A minibinder for the Ig-like domain of mouse striated muscle-specific serine/threonine-protein kinase

Target sequence: PRFESIMEDVEVGPGETARFAVVVEGKPLPDIMWYKDEVLLAESNHVSFVYEENECSLVLLSAGSQDGGVYTCTARNLAGEVSCKAELS

Starting binder: GPPSLREQVIEIWRYLQREAAGDDPEIRRLVERYAERLRRREDERGQLRLALYVYFKVKEYRRRQ

Predicted starting complex, target first:
């Protein structure tokens, strides 16, 4: 798979909602995995994975200082795997 | 504690309705385009995902003004 668009660093104020977004291409359609500081993320009341139209997004609702760090998006299918990283500050 | 999925959907939807009631027809059109899809989704997680998508589309639009 390949990234058509990679995510960029994000700055948000306290309590604001943060978003990282990518556009991924590939056949078969790749699986998306999200990491914070190399730890796999799961959806919660704080973390949402939003896949609409051609965009894959990680959304952090009401971001706080503990959300700061390096986020990784990994796209994987049978043909291979690619990743990109961006920082939340 | 942190807000429930339902509370977050309600908060985001109220924000979007206020934006749609304003003077910008492009924002109204954007919110209305997805309103029926949001109303038809029965699960709170799916509703939140769609609400967040629309929220960021509105924010992107305003940033480009």

All structures and binding outcomes here are computed predictions, and none has been checked by experiment.

Q: The starting binder is the first parent sequence. On its third helix, Tyr53 packs against target Val50, Glu52 and Glu53, and Phe56 against target Thr17, Arg19 and Val59. If it acquires Tyr53 to Lys and Phe56 to His, which way does predicted binding move?

A: Sharply downward, with no reliable bound pose. The mutations probably remove useful aromatic packing, though this variant alone cannot separate their effects.

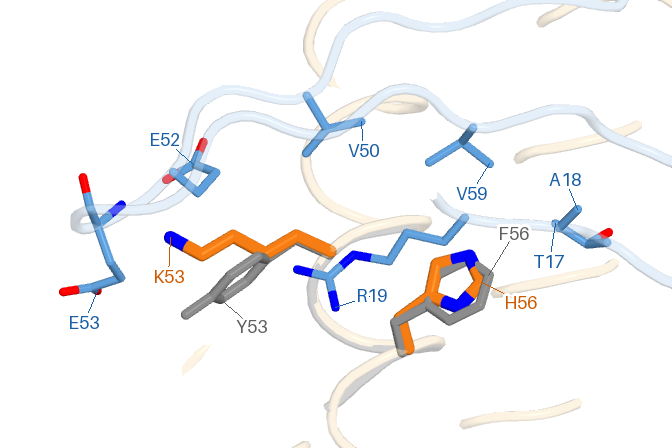
Tyr53 to Lys and Phe56 to His are overlaid on the parent pose, with old side chains gray, new ones orange and target residues, including Arg19 and Glu52, blue. The close-ups each come from a single predicted structure, whose polar contacts are dashed; the text counts only contacts that most of the models share.

Q: On helix 1, binder Gln8 hydrogen-bonds to the backbone of target Asn45 and touches target Leu61. With Gln8 to Met and Phe56 to His, is the modelled binder stronger or weaker?

A: Neither, and the parent sequence stays. Met8 only grazes target Leu61, while His56 keeps target Thr17 and Arg19 but loses Val59. Histidine seems tolerable here, which points to Lys53 as the likelier problem in the previous variant.

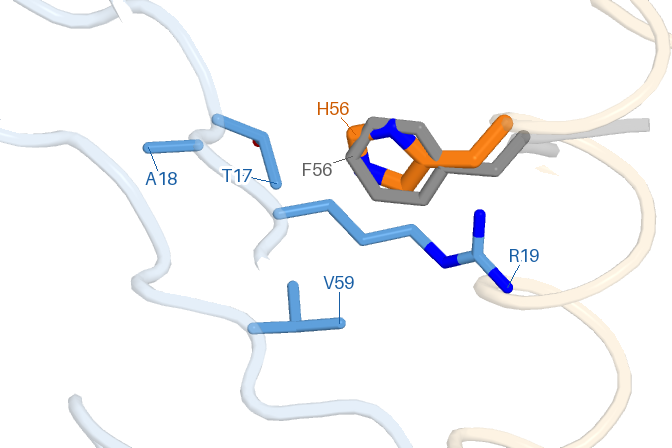
Phe56 to His is shown with target Thr17, Arg19 and Val59.

Q: On helix 3, binder Leu48 skims target Ser48 and Leu61, while Leu52 rests on target Val50, Val59 and Leu61. Should a variant with Leu48 to Glu and Leu52 to Phe bind worse than the parent sequence?

A: Yes, it is predicted to bind worse, and its placement is uncertain. This hydrophobic patch may suit neither a bulkier ring nor a nearby charge.

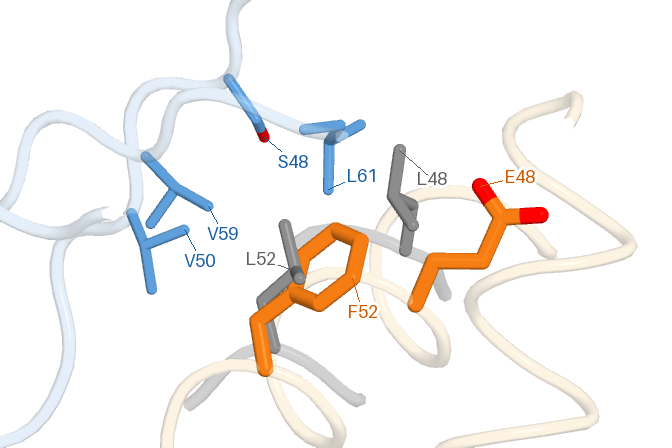
Leu48 to Glu and Leu52 to Phe appear with target Ser48, Val50, Val59 and Leu61.

Q: Also on helix 3, binder Arg45 touches target Glu43 and hydrogen-bonds to target Ser48 and the Ser44 backbone. Binder Lys57 forms a salt bridge with target Glu55. If we introduce Arg45 to Lys and Lys57 to Gly, should we expect improvement?

A: No, expect a steep decline, with no dependable pose. Lysine offers fewer hydrogen bonds than arginine, and glycine gives up a charge and may loosen the helix.

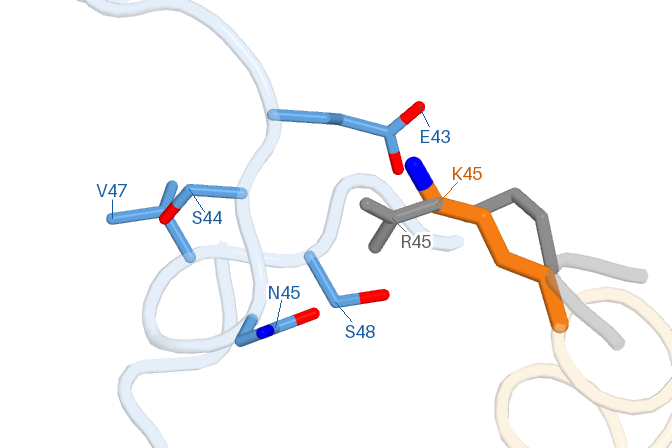
Arg45 to Lys is shown with target Glu43, Ser44 and Ser48.

Q: Binder Leu5, on helix 1, leans on target Asn45, and Phe56 covers target Thr17, Arg19 and Val59. Does Leu5 to Phe with Phe56 to Trp represent an improvement?

A: No, the prediction is a large regression, without a trustworthy pose. Both side chains grow, so crowding at either site is plausible.

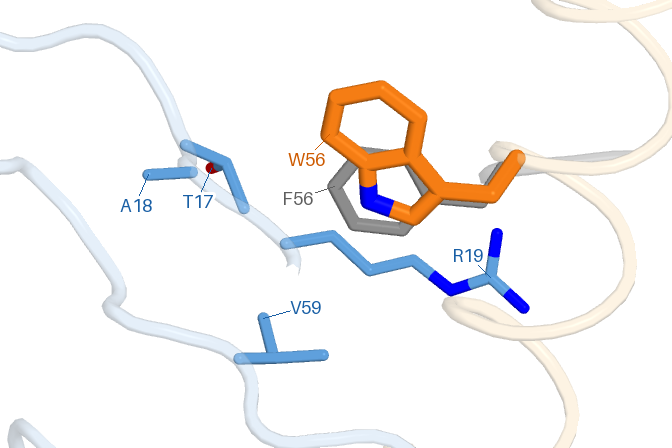
Phe56 to Trp appears with target Thr17, Arg19 and Val59.

Q: Binder Tyr34, on helix 2, hydrogen-bonds to target Glu53. Binder Arg49, on helix 3, pairs with target Glu43, bonds to the target's Phe49 backbone and touches its Val50. Do Tyr34 to His and Arg49 to Asn enhance binding?

A: Yes, they enhance predicted binding, and this becomes the parent sequence. Asn49 keeps the backbone bond and packing, and hydrogen-bonds to target Glu43 and Ser48. His34 scarcely reaches target Glu53, which now bonds to binder Tyr53. Either rearrangement of hydrogen bonds could account for the gain.

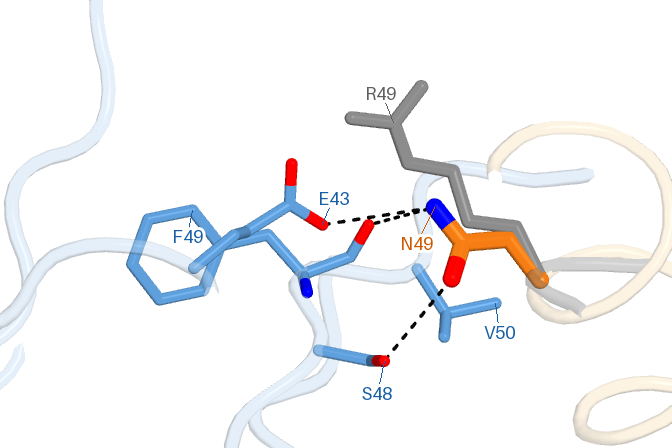
Arg49 to Asn is shown with target Glu43, Ser48, Phe49 and Val50.

Q: Binder Gln8 bonds to the target's Asn45 backbone, Ile12 on the same helix has no steady partner, and Asn49 holds the contacts just described. If the parent sequence acquires Gln8 to His, Ile12 to His and Asn49 to Lys, which way does binding move?

A: Upward in the prediction, and all three mutations carry forward. His8 keeps the backbone bond and packs against target Leu61, while His12 hydrogen-bonds to target Thr17. Lys49 restores the salt bridge to target Glu43 and still holds target Phe49 and Val50. Wider contact from helix 1 and the charge pair may both contribute.

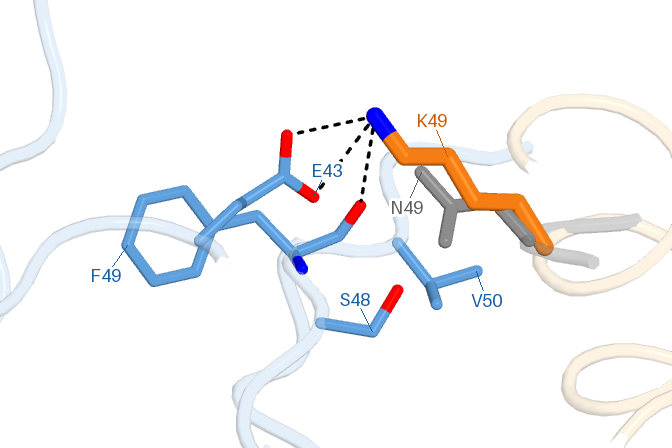
Asn49 to Lys appears with target Glu43, Ser48, Phe49 and Val50.

Q: Binder His34 now has no lasting contact, while Tyr53 lies against target Glu52 and Glu53 and hydrogen-bonds to the latter. With His34 to Tyr and Tyr53 to Phe, is the binder stronger or weaker?

A: Weaker, as modelled. Tyr34 takes over the bond to target Glu53, and Phe53 lies against target Glu52, Glu53 and Glu55. Binder His8 and Arg45 lose bonds to the target backbone. A ring without a hydroxyl may be less suited to such acidic surroundings.

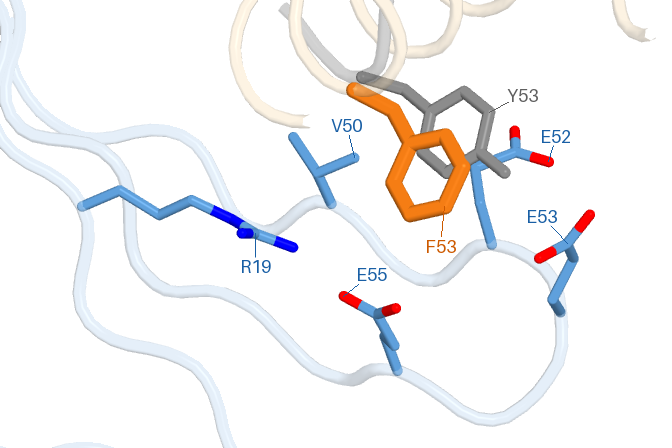
Tyr53 to Phe is shown with target Glu52, Glu53 and Glu55.

Q: Binder Leu5 touches target Asn45, and Arg45 bonds to the backbone of target Ser44 and Val47. Should a variant with Leu5 to Lys and Arg45 to Asn bind worse than the parent sequence?

A: Yes, computed binding is worse. Lys5 only brushes target Ser44 and Asn45, and Asn45 of the binder finds no stable partner. Asparagine is probably too short to replace arginine here.

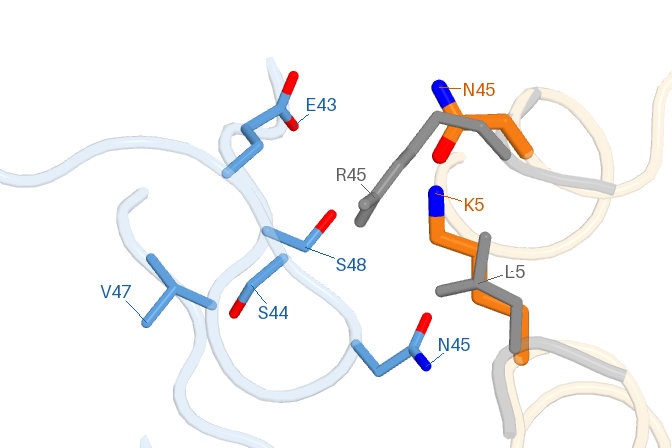
Leu5 to Lys and Arg45 to Asn appear with target Glu43, Ser44, Asn45 and Val47.

Q: Binder His8 contacts target Asn45 and Leu61. Binder Glu60, on helix 3, pairs with target Arg19 but sits near target Glu55. If we introduce His8 to Val and Glu60 to Asp, should we expect improvement?

A: Yes, improvement is expected, and this becomes the parent sequence. Val8 gives up the backbone bond but packs against target Leu61, joined by binder Leu5, while binder Pro3 meets target Ser62. The shorter Asp60 keeps the salt bridge without the close approach to target Glu55. Better hydrophobic packing, less repulsion or both may be responsible.

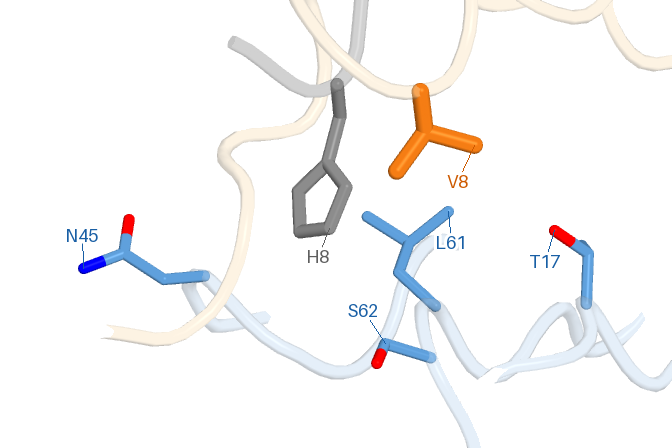
His8 to Val is shown with target Asn45, Leu61 and Ser62.

Q: Binder Arg37, on helix 2, forms salt bridges with target Glu52 and Glu53, and Phe56 rests on target Thr17 and Arg19. Does Arg37 to Leu with Phe56 to Ile represent an improvement?

A: No, a large regression is predicted. Leu37 loses both bridges, Ile56 trades target Thr17 for Val59, and binder Lys57 ends up near the like-charged target Arg19. Poorer charge pairing and the missing ring could each be costly.

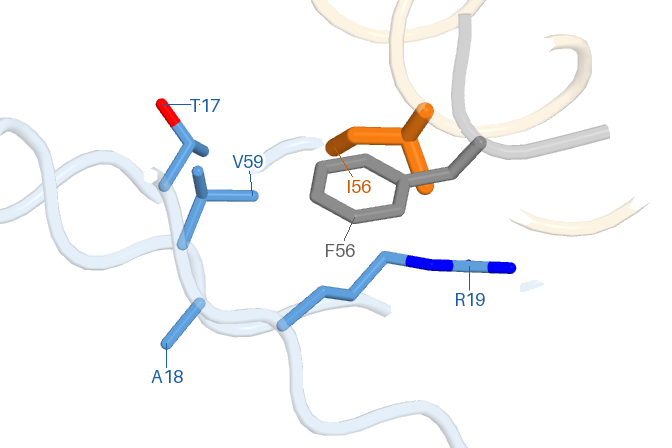
Phe56 to Ile appears with target Thr17, Arg19 and Val59.

Q: Binder Pro3, in the opening loop, touches target Ser62, and Asp60 pairs with target Arg19. Do Pro3 to Glu and Asp60 to Val enhance binding?

A: No, they greatly reduce predicted binding. Glu3 makes no consistent contact, Val60 hardly reaches target Arg19, and binder Lys57 loses its bridge to target Glu55. The lost charge pairs probably weaken the hold of this end of helix 3.

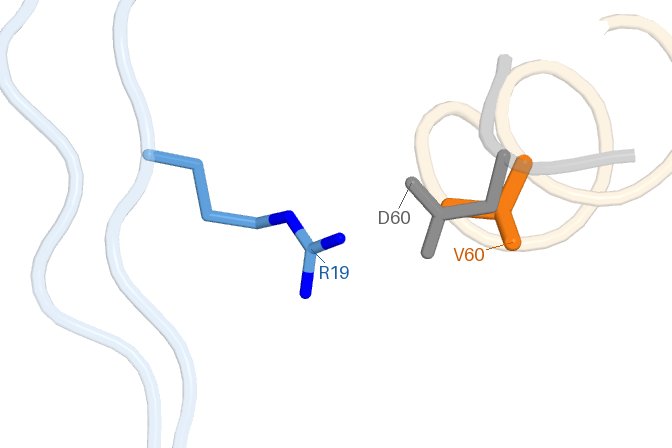
Asp60 to Val is shown with target Arg19.

Q: Binder Pro3 rests on target Ser62, His34 grazes target Glu53, and Arg41, in a binder loop, pairs with target Glu52. If the parent sequence acquires Pro3 to His, His34 to Tyr and Arg41 to Lys, which way does binding move?

A: Downward, by prediction. His3 only skims target Asn45 and Ser62, but Tyr34 bonds to and packs against target Glu53, and Lys41 keeps the salt bridge. The contacts do not clearly explain the decline.

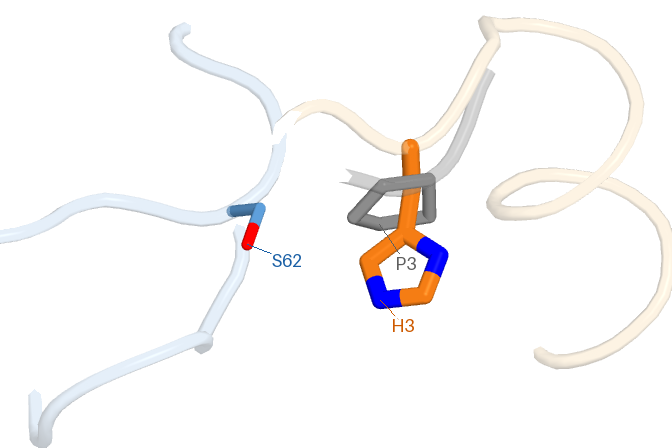
Pro3 to His appears with target Ser62.

Q: Binder Leu50, on helix 3, lies against target Glu52, and Phe56 against target Thr17 and Arg19. With Leu50 to Lys and Phe56 to Ile, is the binder stronger or weaker?

A: Far weaker, as computed. Lys50 gains a bridge to target Glu52 while binder Arg41 loses its own. Ile56 again swaps target Thr17 for Val59, with binder Lys57 near target Arg19. The repeat suggests that a branched side chain replaces the flat ring poorly, although Ile56 is never tested alone.

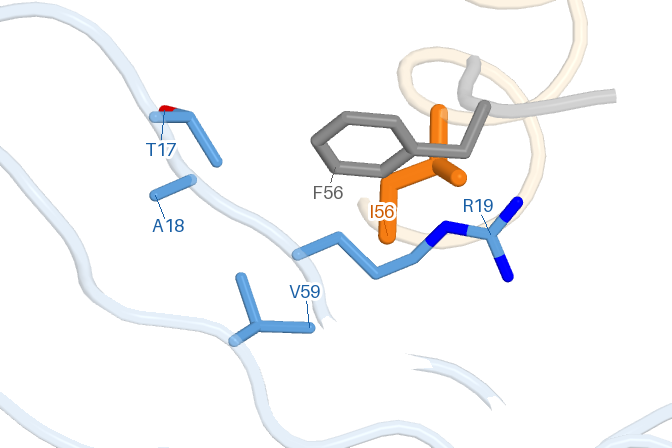
Phe56 to Ile is shown with target Thr17, Ala18, Arg19 and Val59.

Q: Binder His34 lightly touches target Glu53, Arg37 bridges target Glu52 and Glu53, and Lys49 holds target Glu43, Phe49 and Val50. Should a variant with His34 to Phe, Arg37 to Lys and Lys49 to Met bind worse than the parent sequence?

A: Yes, it is predicted to be much worse. Phe34 packs against target Glu53, and Lys37 bridges only target Glu52. Met49 touches target Ser48 and Val50 but loses the salt bridge and backbone bond. Nonpolar contact apparently cannot make up for these polar links.

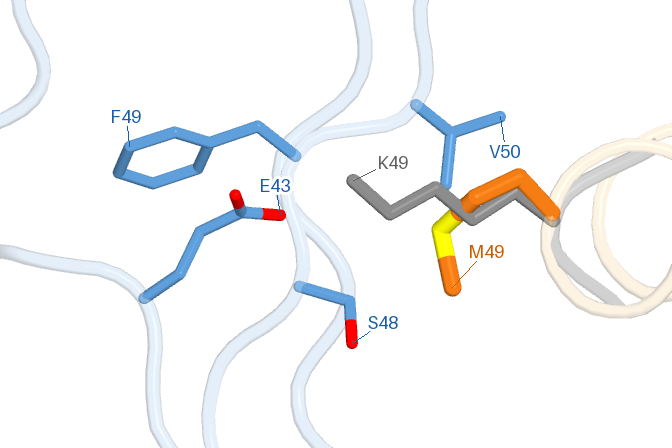
Lys49 to Met appears with target Glu43, Ser48, Phe49 and Val50.

Q: Binder Arg45 and Lys49 both pair with target Glu43, while Tyr53 lies across target Glu52, Glu53 and Glu55, bonding to Glu53. If we introduce Arg45 to Tyr, Lys49 to Tyr and Tyr53 to Gln, should we expect improvement?

A: No, expect a severe decline, with no credible pose. Removing two positive charges that face an acidic residue, along with the ring at position 53, probably costs too many anchors.

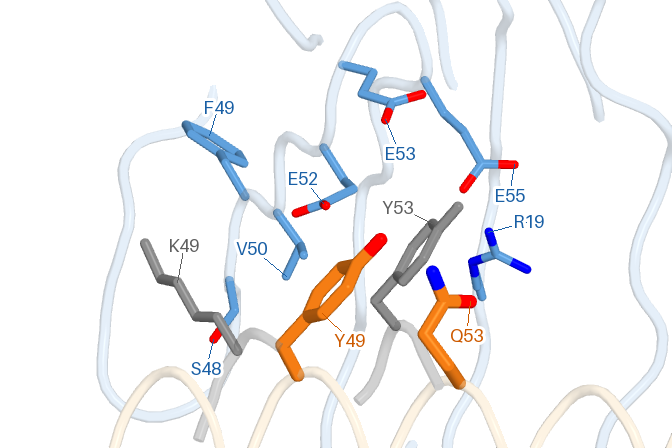
Lys49 to Tyr and Tyr53 to Gln are shown with target Phe49, Val50, Glu52, Glu53 and Glu55.

The best design carries Gln8 to Val, Ile12 to His, Tyr34 to His, Arg49 to Lys and Glu60 to Asp. Its interface is confidently modelled, and it is predicted to bind far better than the starting binder.

Final sequence: GPPSLREVVIEHWRYLQREAAGDDPEIRRLVERHAERLRRREDERGQLKLALYVYFKVKDYRRRQ

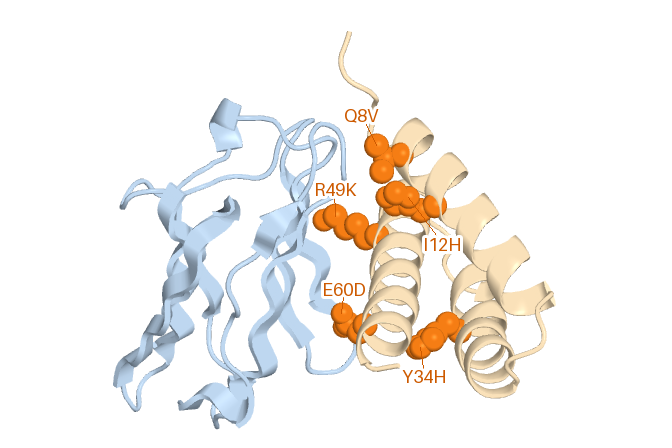
The final complex shows the target in pale blue and the binder in pale orange, with side chains changed from the start as orange spheres.

The predictions favor a binder that meets this target's glutamates with positive charges: binder Arg33, Arg37 and Arg41 at target Glu52 and Glu53, Arg45 and Lys49 at target Glu43, and Lys57 at target Glu55. Binder position 49 appears to need a donor for the target's Phe49 backbone, which lysine, arginine and asparagine all supply. At binder position 60, a short acid pairs with target Arg19 while staying clear of target Glu55.

For packing, they favor binder Tyr53 among the glutamates and a modest flat ring, Phe or His, at position 56 over target Thr17 and Arg19. Aliphatic Leu5, Val8 and Leu52 suit the patch at target Leu61 and Val59, flanked by binder Pro3 on target Ser62 and His12 bonding to target Thr17.

The predictions disfavor variants that strip salt bridges without replacing the polar contact, enlarge binder positions 5, 52 or 56, put isoleucine at 56, replace Tyr53, or put Tyr or Phe in place of His34. Since every variant combines mutations, each single-position preference remains an inference.